Substitutions in a minibinder against a bacterial DUF1795 protein

The target was a bacterial DUF1795 domain-containing protein.

Target sequence: MRSAPFLLGLALLAAPAGASEKTMPSSDPVSAAARFKGPAGWQRDAGSFGADAFVTFSSGTLRLRVQLLGGKGSRYATAKEFLASPEAKSGGKAAVGKTTTVGRRKFKVYERTSEAPTGAPGAMGPGSSDTVDERFAVVPAGKTFFVLSYSRRNEVPAEAPLDLGVWTKFLASFQPR

Starting binder sequence: MNWLNITEEELKKALRAYLKKNGLSADDPKSYETFYNYLQDQIEPEEMRAVREKLKRLAKRLQ

Computed backbone of the complex, before any changes:
Amino acid sequence: MRSAPFLLGLALLAAPAGASEKTMPSSDPVSAAARFKGPAGWQRDAGSFGADAFVTFSSGTLRLRVQLLGGKGSRYATAKEFLASPEAKSGGKAAVGKTTTVGRRKFKVYERTSEAPTGAPGAMGPGSSDTVDERFAVVPAGKTFFVLSYSRRNEVPAEAPLDLGVWTKFLASFQPR
Amino acid sequence: MNWLNITEEELKKALRAYLKKNGLSADDPKSYETFYNYLQDQIEPEEMRAVREKLKRLAKRLQ
Repeated sequence: MRSAPFLLGLALLAAPAGASEKTMPSSDPVSAAARFKGPAGWQRDAGSFGADAFVTFSSGTLRLRVQLLGGKGSRYATAKEFLASPEAKSGGKAAVGKTTTVGRRKFKVYERTSEAPTGAPGAMGPGSSDTVDERFAVVPAGKTFFVLSYSRRNEVPAEAPLDLGVWTKFLASFQPR
Repeated sequence: MNWLNITEEELKKALRAYLKKNGLSADDPKSYETFYNYLQDQIEPEEMRAVREKLKRLAKRLQ
């Protein structure tokens, strides 16, 4: 057990900054606001766009994402605004699905299928389909909220159903701080 | 089109097509983030990082 000389507990206040930009809570707003585990071997990208922040895990055509939104300066001040937006809809209507468990709480899952971006590379590969299947959940956190999403770009017209094991495991790991 | 080496003019064209299809305004800074978020499921992480910076520049100049 690493309890005696464990610097992590003390390091939140005084430890050396930045073992890696992706592991420092203060340098990555999403990780500062929530605990979660990405799948082993997936590529991690963290960043921001204006007041909004995100962490994305990628493997091939799969994406598992955490967005931190809400409050002043966010592209959506509230979860209600997000859910009403074109970003949350599929083909002009909101996706509605079943409930799922995030950490120890249940939330509605929204589902959508969308078309590939205009002019996107790979859109016309052998037997490819220019669609993306996505599911997402919205988790409130005070004045902010998280959008947790799992998606696959379909490279063939009749792809197998999306494997939800990765999604379920990720959601179980997710805990707002 | 190669998203890693996409020119700003090519990116602006793709953005305009997306905004038109979805009824979004180029005068709204949210539109650029929305397009960025839409692309994330389609392209490689290195391509997304390159596109993110070019979109941020476009958002500044067009506002």

All structures and outcomes here were computed, and no affinity was measured.

Trial 1 made E33->D, Y38->F, Q40->M and R52->K in the binder's second and third helices. E33 had formed a salt bridge with target R75, Y38 had touched target P117, Q40 had hydrogen-bonded to target T56 and R65, and R52 had paired with target D45. The variant came out far behind the starting design in the prediction. No reliable complex emerged, so the responsible substitution could not be identified.

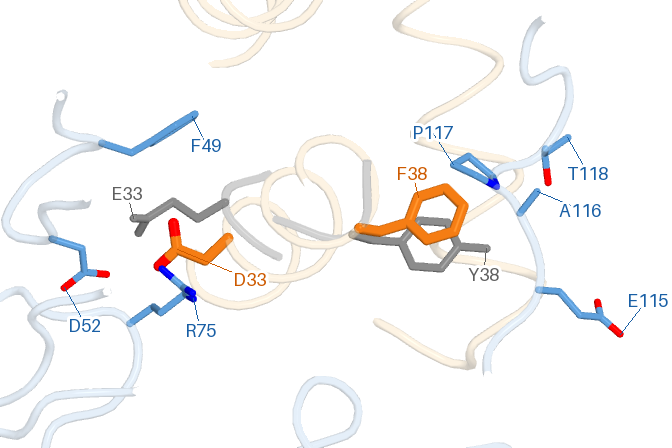
E33->D and Y38->F overlaid on the earlier pose near target R75 and P117, with old side chains gray, new ones orange and target residues blue. The close-ups each come from a single predicted structure, whose polar contacts are dashed; some don't hold up in repeat predictions, and the text doesn't count them.

Trial 2 combined K21->A, K30->L, E33->K and R52->V. Binder K21 had grazed target E115, K30 and E33 had engaged target R75, and R52 had paired with target D45. Predicted affinity was much lower, and the binder's placement was uncertain. A lysine at 33 may have repelled target R75, but that change was not isolated.

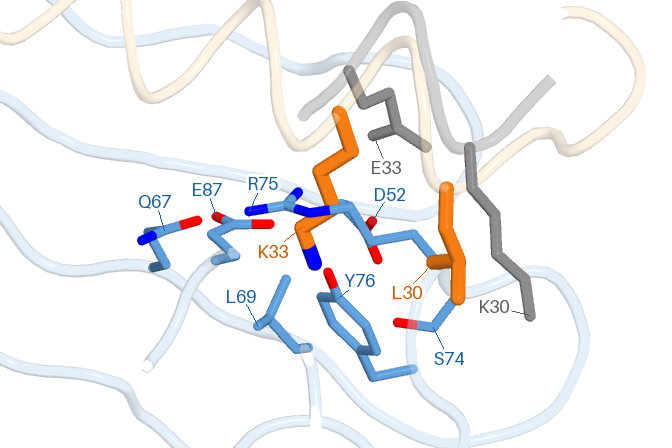
E33->K and K30->L overlaid on the earlier pose near target D52 and R75.

Trial 3 made only D41->L, in the second helix. The aspartate had hydrogen-bonded to target S151 but sat close to the like charge of target E134. The predicted effect was strongly positive, and the variant became the running best. Leucine packed against target R63 and R65, while binder Q42 gained contact with target V132. The substitution probably relieved repulsion and supplied a nonpolar partner for the arginines' hydrocarbon stems.

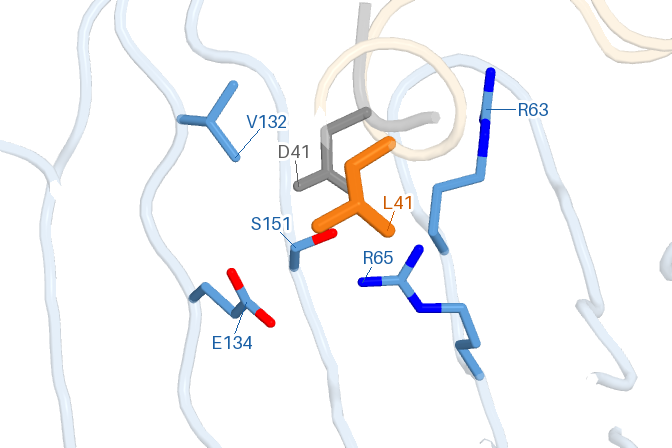
D41->L among target R63, R65, V132, E134 and S151.

Trial 4 paired K30->I with L39->E. In the running best, K30 lay against target R75 and formed a salt bridge with target E81, while L39 had no stable target contact. Predicted affinity fell sharply, and no dependable pose was found. Either losing the salt bridge or placing a charge where leucine may have supported the binder's fold could have been costly.

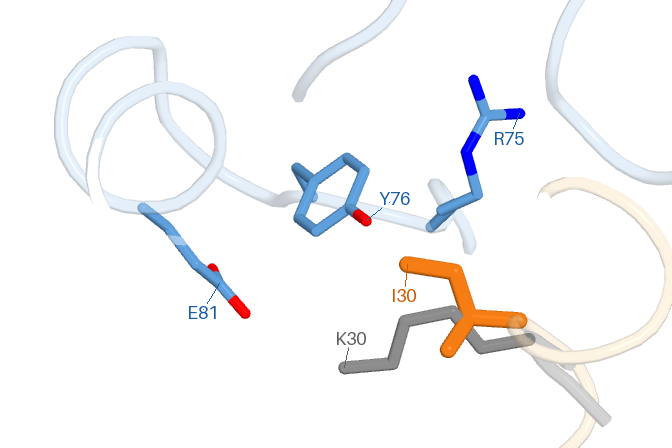
K30->I overlaid on the earlier pose beside target R75, Y76 and E81.

Trial 5 introduced N37->S and R49->K. Binder N37 had hydrogen-bonded to target Q67 and, through its backbone, to target R65; R49 had paired with target D45. This design came out far ahead in the prediction and became the running best. Serine kept the backbone bond and made side-chain hydrogen bonds to target R65 and E87. K49 made no lasting contact, while binder E44 gained salt bridges with target R63 and R153. The smaller residue at 37 may have let the helix settle more favorably, although neither substitution was tested alone.

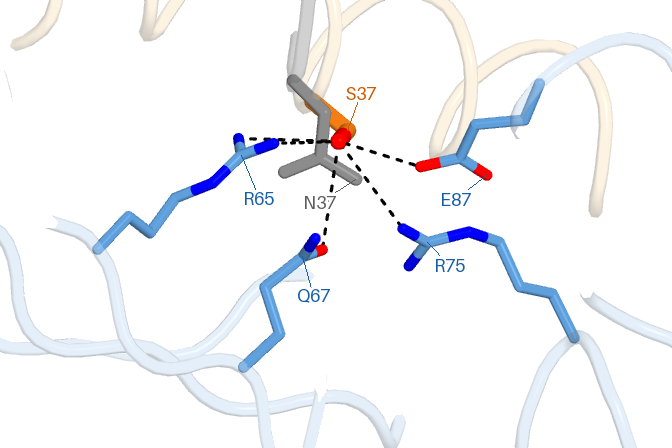
N37->S with target R65, Q67, R75 and E87.

Trial 6 made K21->A, T34->V, Q42->R and R52->L. K21 had paired with target E115, and T34 had rested on target E87. Q42 had contacted target E115, P117 and R153, and R52 had hydrogen-bonded to the backbone of target S48. Predicted affinity was higher, and all four were carried into the running best. A21 now touched target P117, V34 stayed on target E87, and L52 met target F49. R42 hydrogen-bonded to target S114, lay along target V132 and R153, and kept its backbone bond to the latter. Added nonpolar packing was a plausible reason, but the credit belonged to the group.

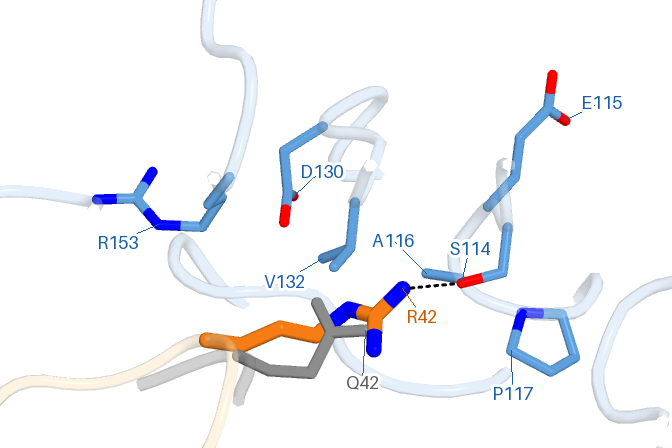
Q42->R near target S114, V132 and R153.

Trial 7 tested A14->L, L24->K, I43->Q and E44->Q. Binder A14 and L24 had packed against target P121 and P86, respectively. The backbone of I43 had bonded to target R63, and E44 by now only brushed target R63 and R153. The predicted effect was negative. L14 additionally reached target M124 and Q43 kept the backbone bond, but K24 left target P86 and binder Q40 lost its backbone bond to target R63. These losses, or the removal of a negative charge near the arginines, may have outweighed the new packing.

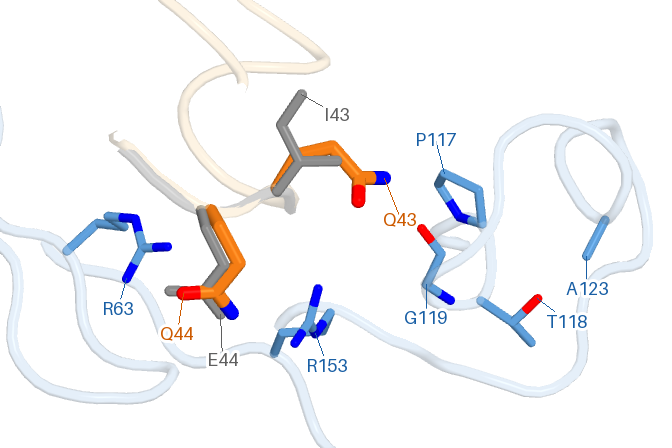
I43->Q and E44->Q near target R63 and R153.

Trial 8 comprised L19->F, Y36->F, A50->V and K56->Q. L19 and A50 had no persistent target contacts. Y36 had packed against target F49 and F54, and K56 had touched target F49 and bonded to the backbone of target S48. Predicted affinity was essentially unchanged, and the running best was retained. The new residues reproduced the old contacts, suggesting that these needed neither the tyrosine hydroxyl nor the lysine charge.

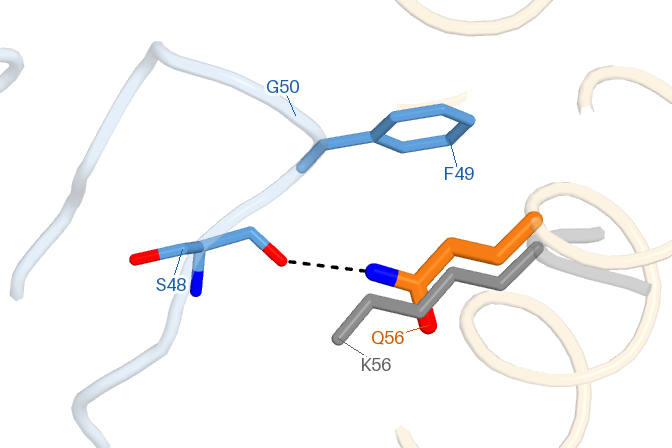
K56->Q beside target S48, F49 and G50.

Trial 9 brought together E33->I, L41->F, R42->T and E44->K. E33 had paired with target R75, L41 had packed against target R63, R65 and V132, R42 had engaged target S114, V132 and R153, and E44 had skimmed target R63 and R153. The variant finished far behind in the prediction. The binder shifted: F41 lay against target A116, V132 and S151, and T42 against target P117. I33 could form no salt bridge, K44 lost contact, and binder S37 lost hydrogen bonds to target R65 and E87. The bulkier ring at 41 may have displaced the helix, though the other substitutions could also have contributed.

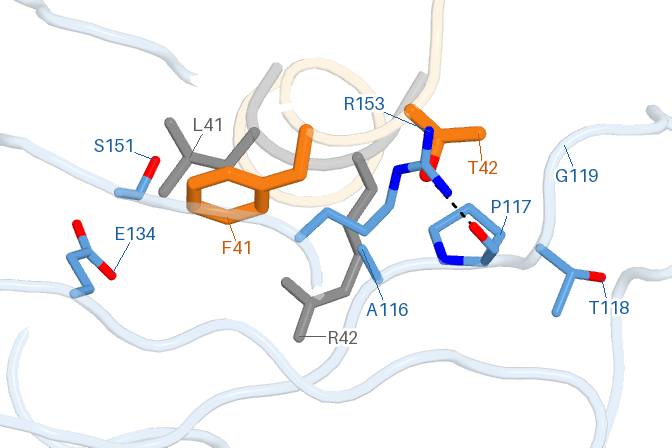
L41->F and R42->T near target A116, P117, S151 and R153.

Trial 10 made T7->S, at a loop position without steady target contact, and Y36->F, where tyrosine lay on target F49 and F54. The predicted effect was neutral, and neither was kept. S7 stayed clear of the target, and F36 preserved the aromatic packing, which probably explained the similarity.

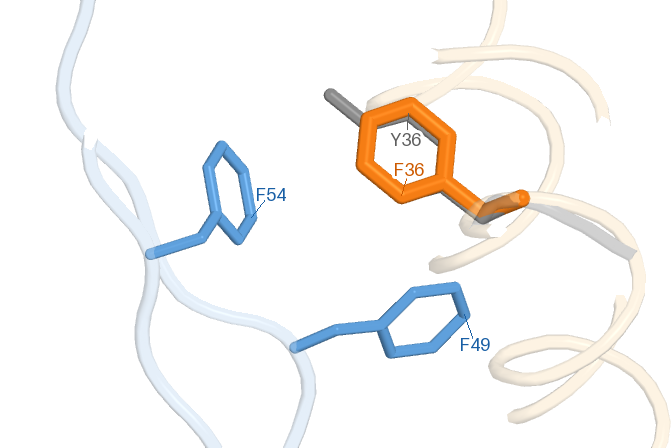
Y36->F against target F49 and F54.

Trial 11 changed only E33->W. The glutamate had touched target F49 and paired with target R75, despite the nearby negative charge of target D52. Predicted affinity was lower. Tryptophan packed against target F49, F54 and R75 but gave up the salt bridge. Its bulk may have fitted poorly between the aromatic and charged residues.

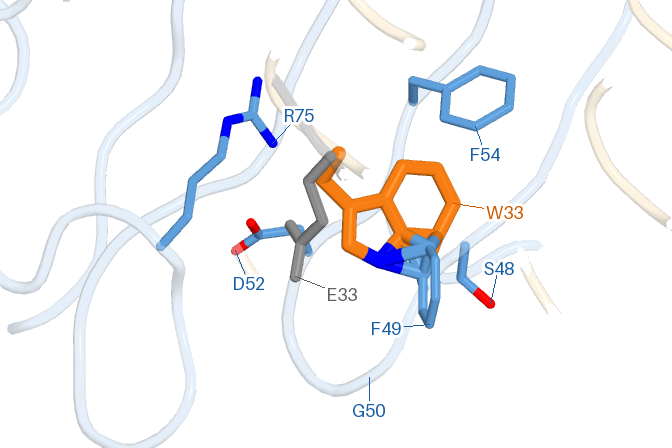
E33->W among target F49, D52, F54 and R75.

Trial 12 isolated Y36->F, at the ring contacting target F49 and F54. The variant came out level with the running best in the prediction and was not adopted. Both contacts survived, again suggesting that the hydroxyl was dispensable.

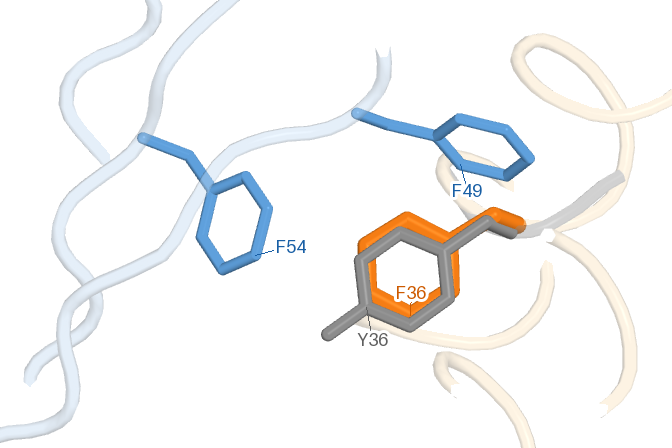
Y36->F beside the rings of target F49 and F54.

Trial 13 joined Y32->F with P45->W. Binder Y32 had leaned on target F49, and P45, at the start of the third helix, on target Q43. The design came out behind in the prediction. F32 kept its contact and W45 also reached target S58, but binder W3 moved from target P121 to P117, and binder Y38 left target A116. Replacing a rigid proline with a large ring may have disturbed the helix arrangement, though the contacts did not settle the cause.

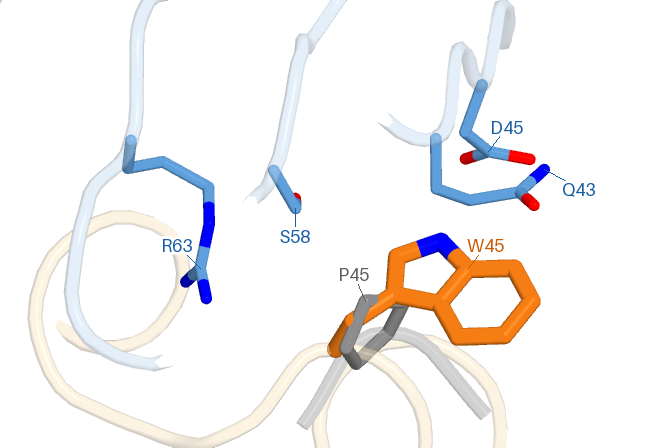
P45->W near target Q43, D45, S58 and R63.

Trial 14 made K56->Q alone, where lysine touched target F49 and bonded to the backbone of target S48. Predicted affinity held steady, and lysine was retained. Glutamine made the same contacts, so a neutral hydrogen-bond donor apparently sufficed.

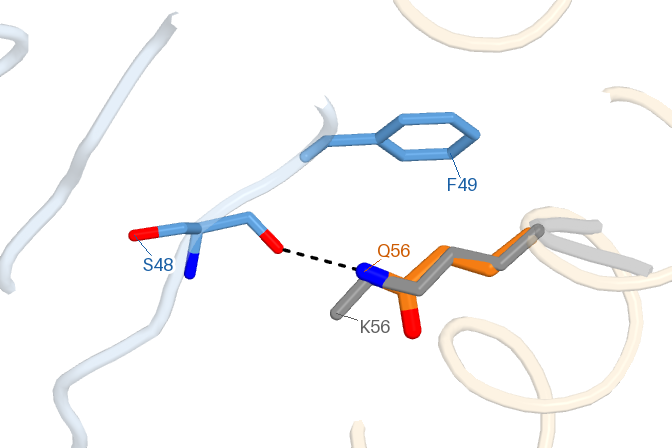
K56->Q with target S48 and F49.

Trial 15 tested Y38->Q. The tyrosine had packed against target A116 and P117 and bonded to the backbone of target P121. The prediction showed no appreciable change, and the running best stood. Glutamine made only glancing contacts, but binder F35 reached target P117 and binder M48 reached target R63, perhaps compensating.

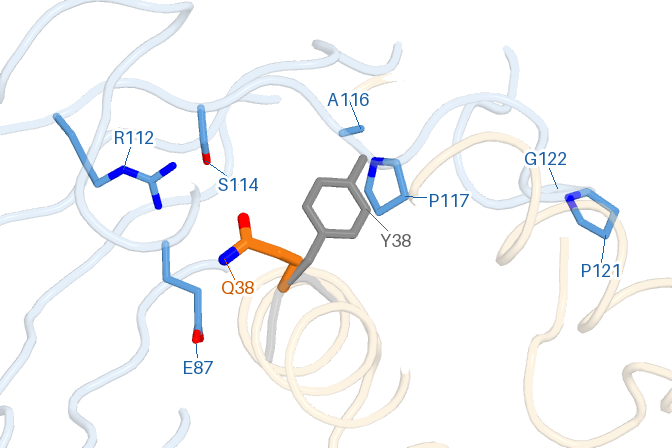
Y38->Q near target E87, A116, P117 and P121.

Trial 16 made E33->G, removing the side chain that touched target F49 and paired with target R75. The predicted effect was negligible, and glutamate stayed. Glycine scarcely met either residue, while binder Y36 gained a hydrogen bond to target R75. That bond and relief of repulsion from target D52 may have offset the loss. A missing salt bridge alone therefore seemed insufficient to explain the earlier tryptophan result.

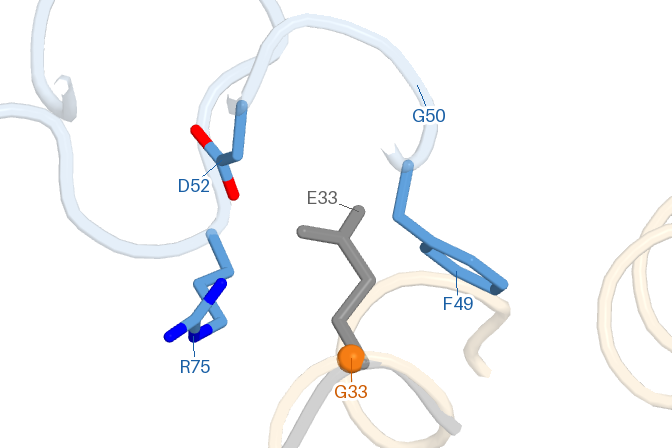
E33->G near target F49, D52 and R75.

Trial 17 made N2->D at a binder loop position with no regular target contact. Predicted affinity was about the same, and the substitution was dropped. Aspartate likewise found no partner, consistent with a position outside the interface.

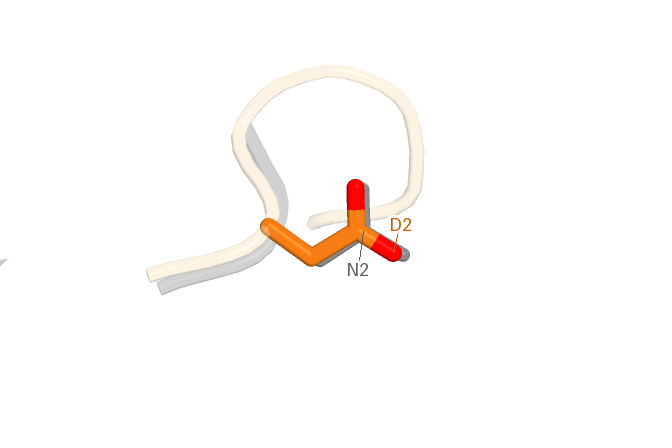
N2->D, with no target residue close enough to be drawn.

Trial 18 combined Y36->T, Y38->L, L41->Y and P45->Y. Y36 had packed against target F49 and F54, Y38 against target A116 and P117, L41 against target R63, R65 and V132, and P45 against target Q43. The predicted effect was strongly negative, with no trustworthy binding pose. Losing the ring at 36 and crowding position 41 were plausible but unseparated causes.

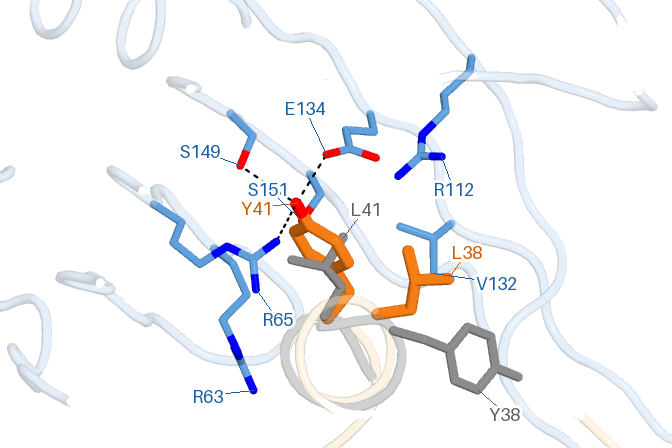
L41->Y and Y38->L near target R63, R65, R112, V132 and E134.

The best design overall came from trial 6 and carried K21->A, T34->V, N37->S, D41->L, Q42->R, R49->K and R52->L. It had a confidently modelled interface and came out far ahead of the start in the prediction.

Final binder sequence: MNWLNITEEELKKALRAYLKANGLSADDPKSYEVFYSYLQLRIEPEEMKAVLEKLKRLAKRLQ

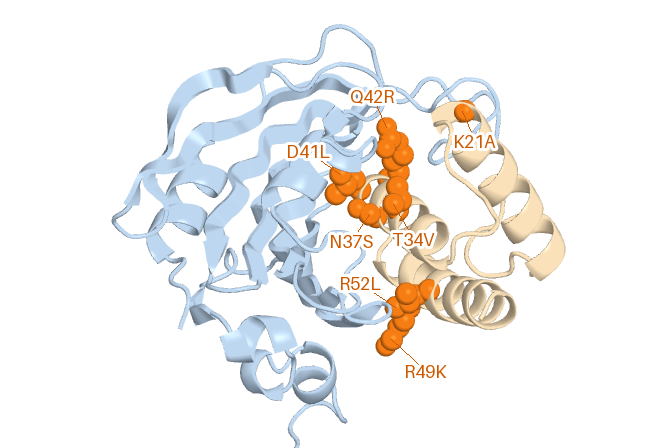
The final complex, with the target pale blue, the binder pale orange and side chains differing from the start shown as orange spheres.

Against this target, the predictions favored an interface centered on the binder's second helix. The clearest preference was for leucine over aspartate at binder position 41, against target R63, R65 and V132. Serine at 37, bonding to target R65 and E87, and arginine at 42, along target V132 and R153, were favored within groups of substitutions. The aromatic patch of target F49 and F54 was covered by binder Y32, Y36, L52 and L55, with phenylalanine equally acceptable at 36. Binder position 56 accepted lysine or glutamine, 38 tolerated glutamine, and 33 tolerated glycine.

The predictions argued against aspartate at binder position 41, near target E134, and against tryptophan at 33. Less certainly, because they appeared only in combinations, they disfavored aromatic rings at 41 or 45 and replacement of K30 beside target R75.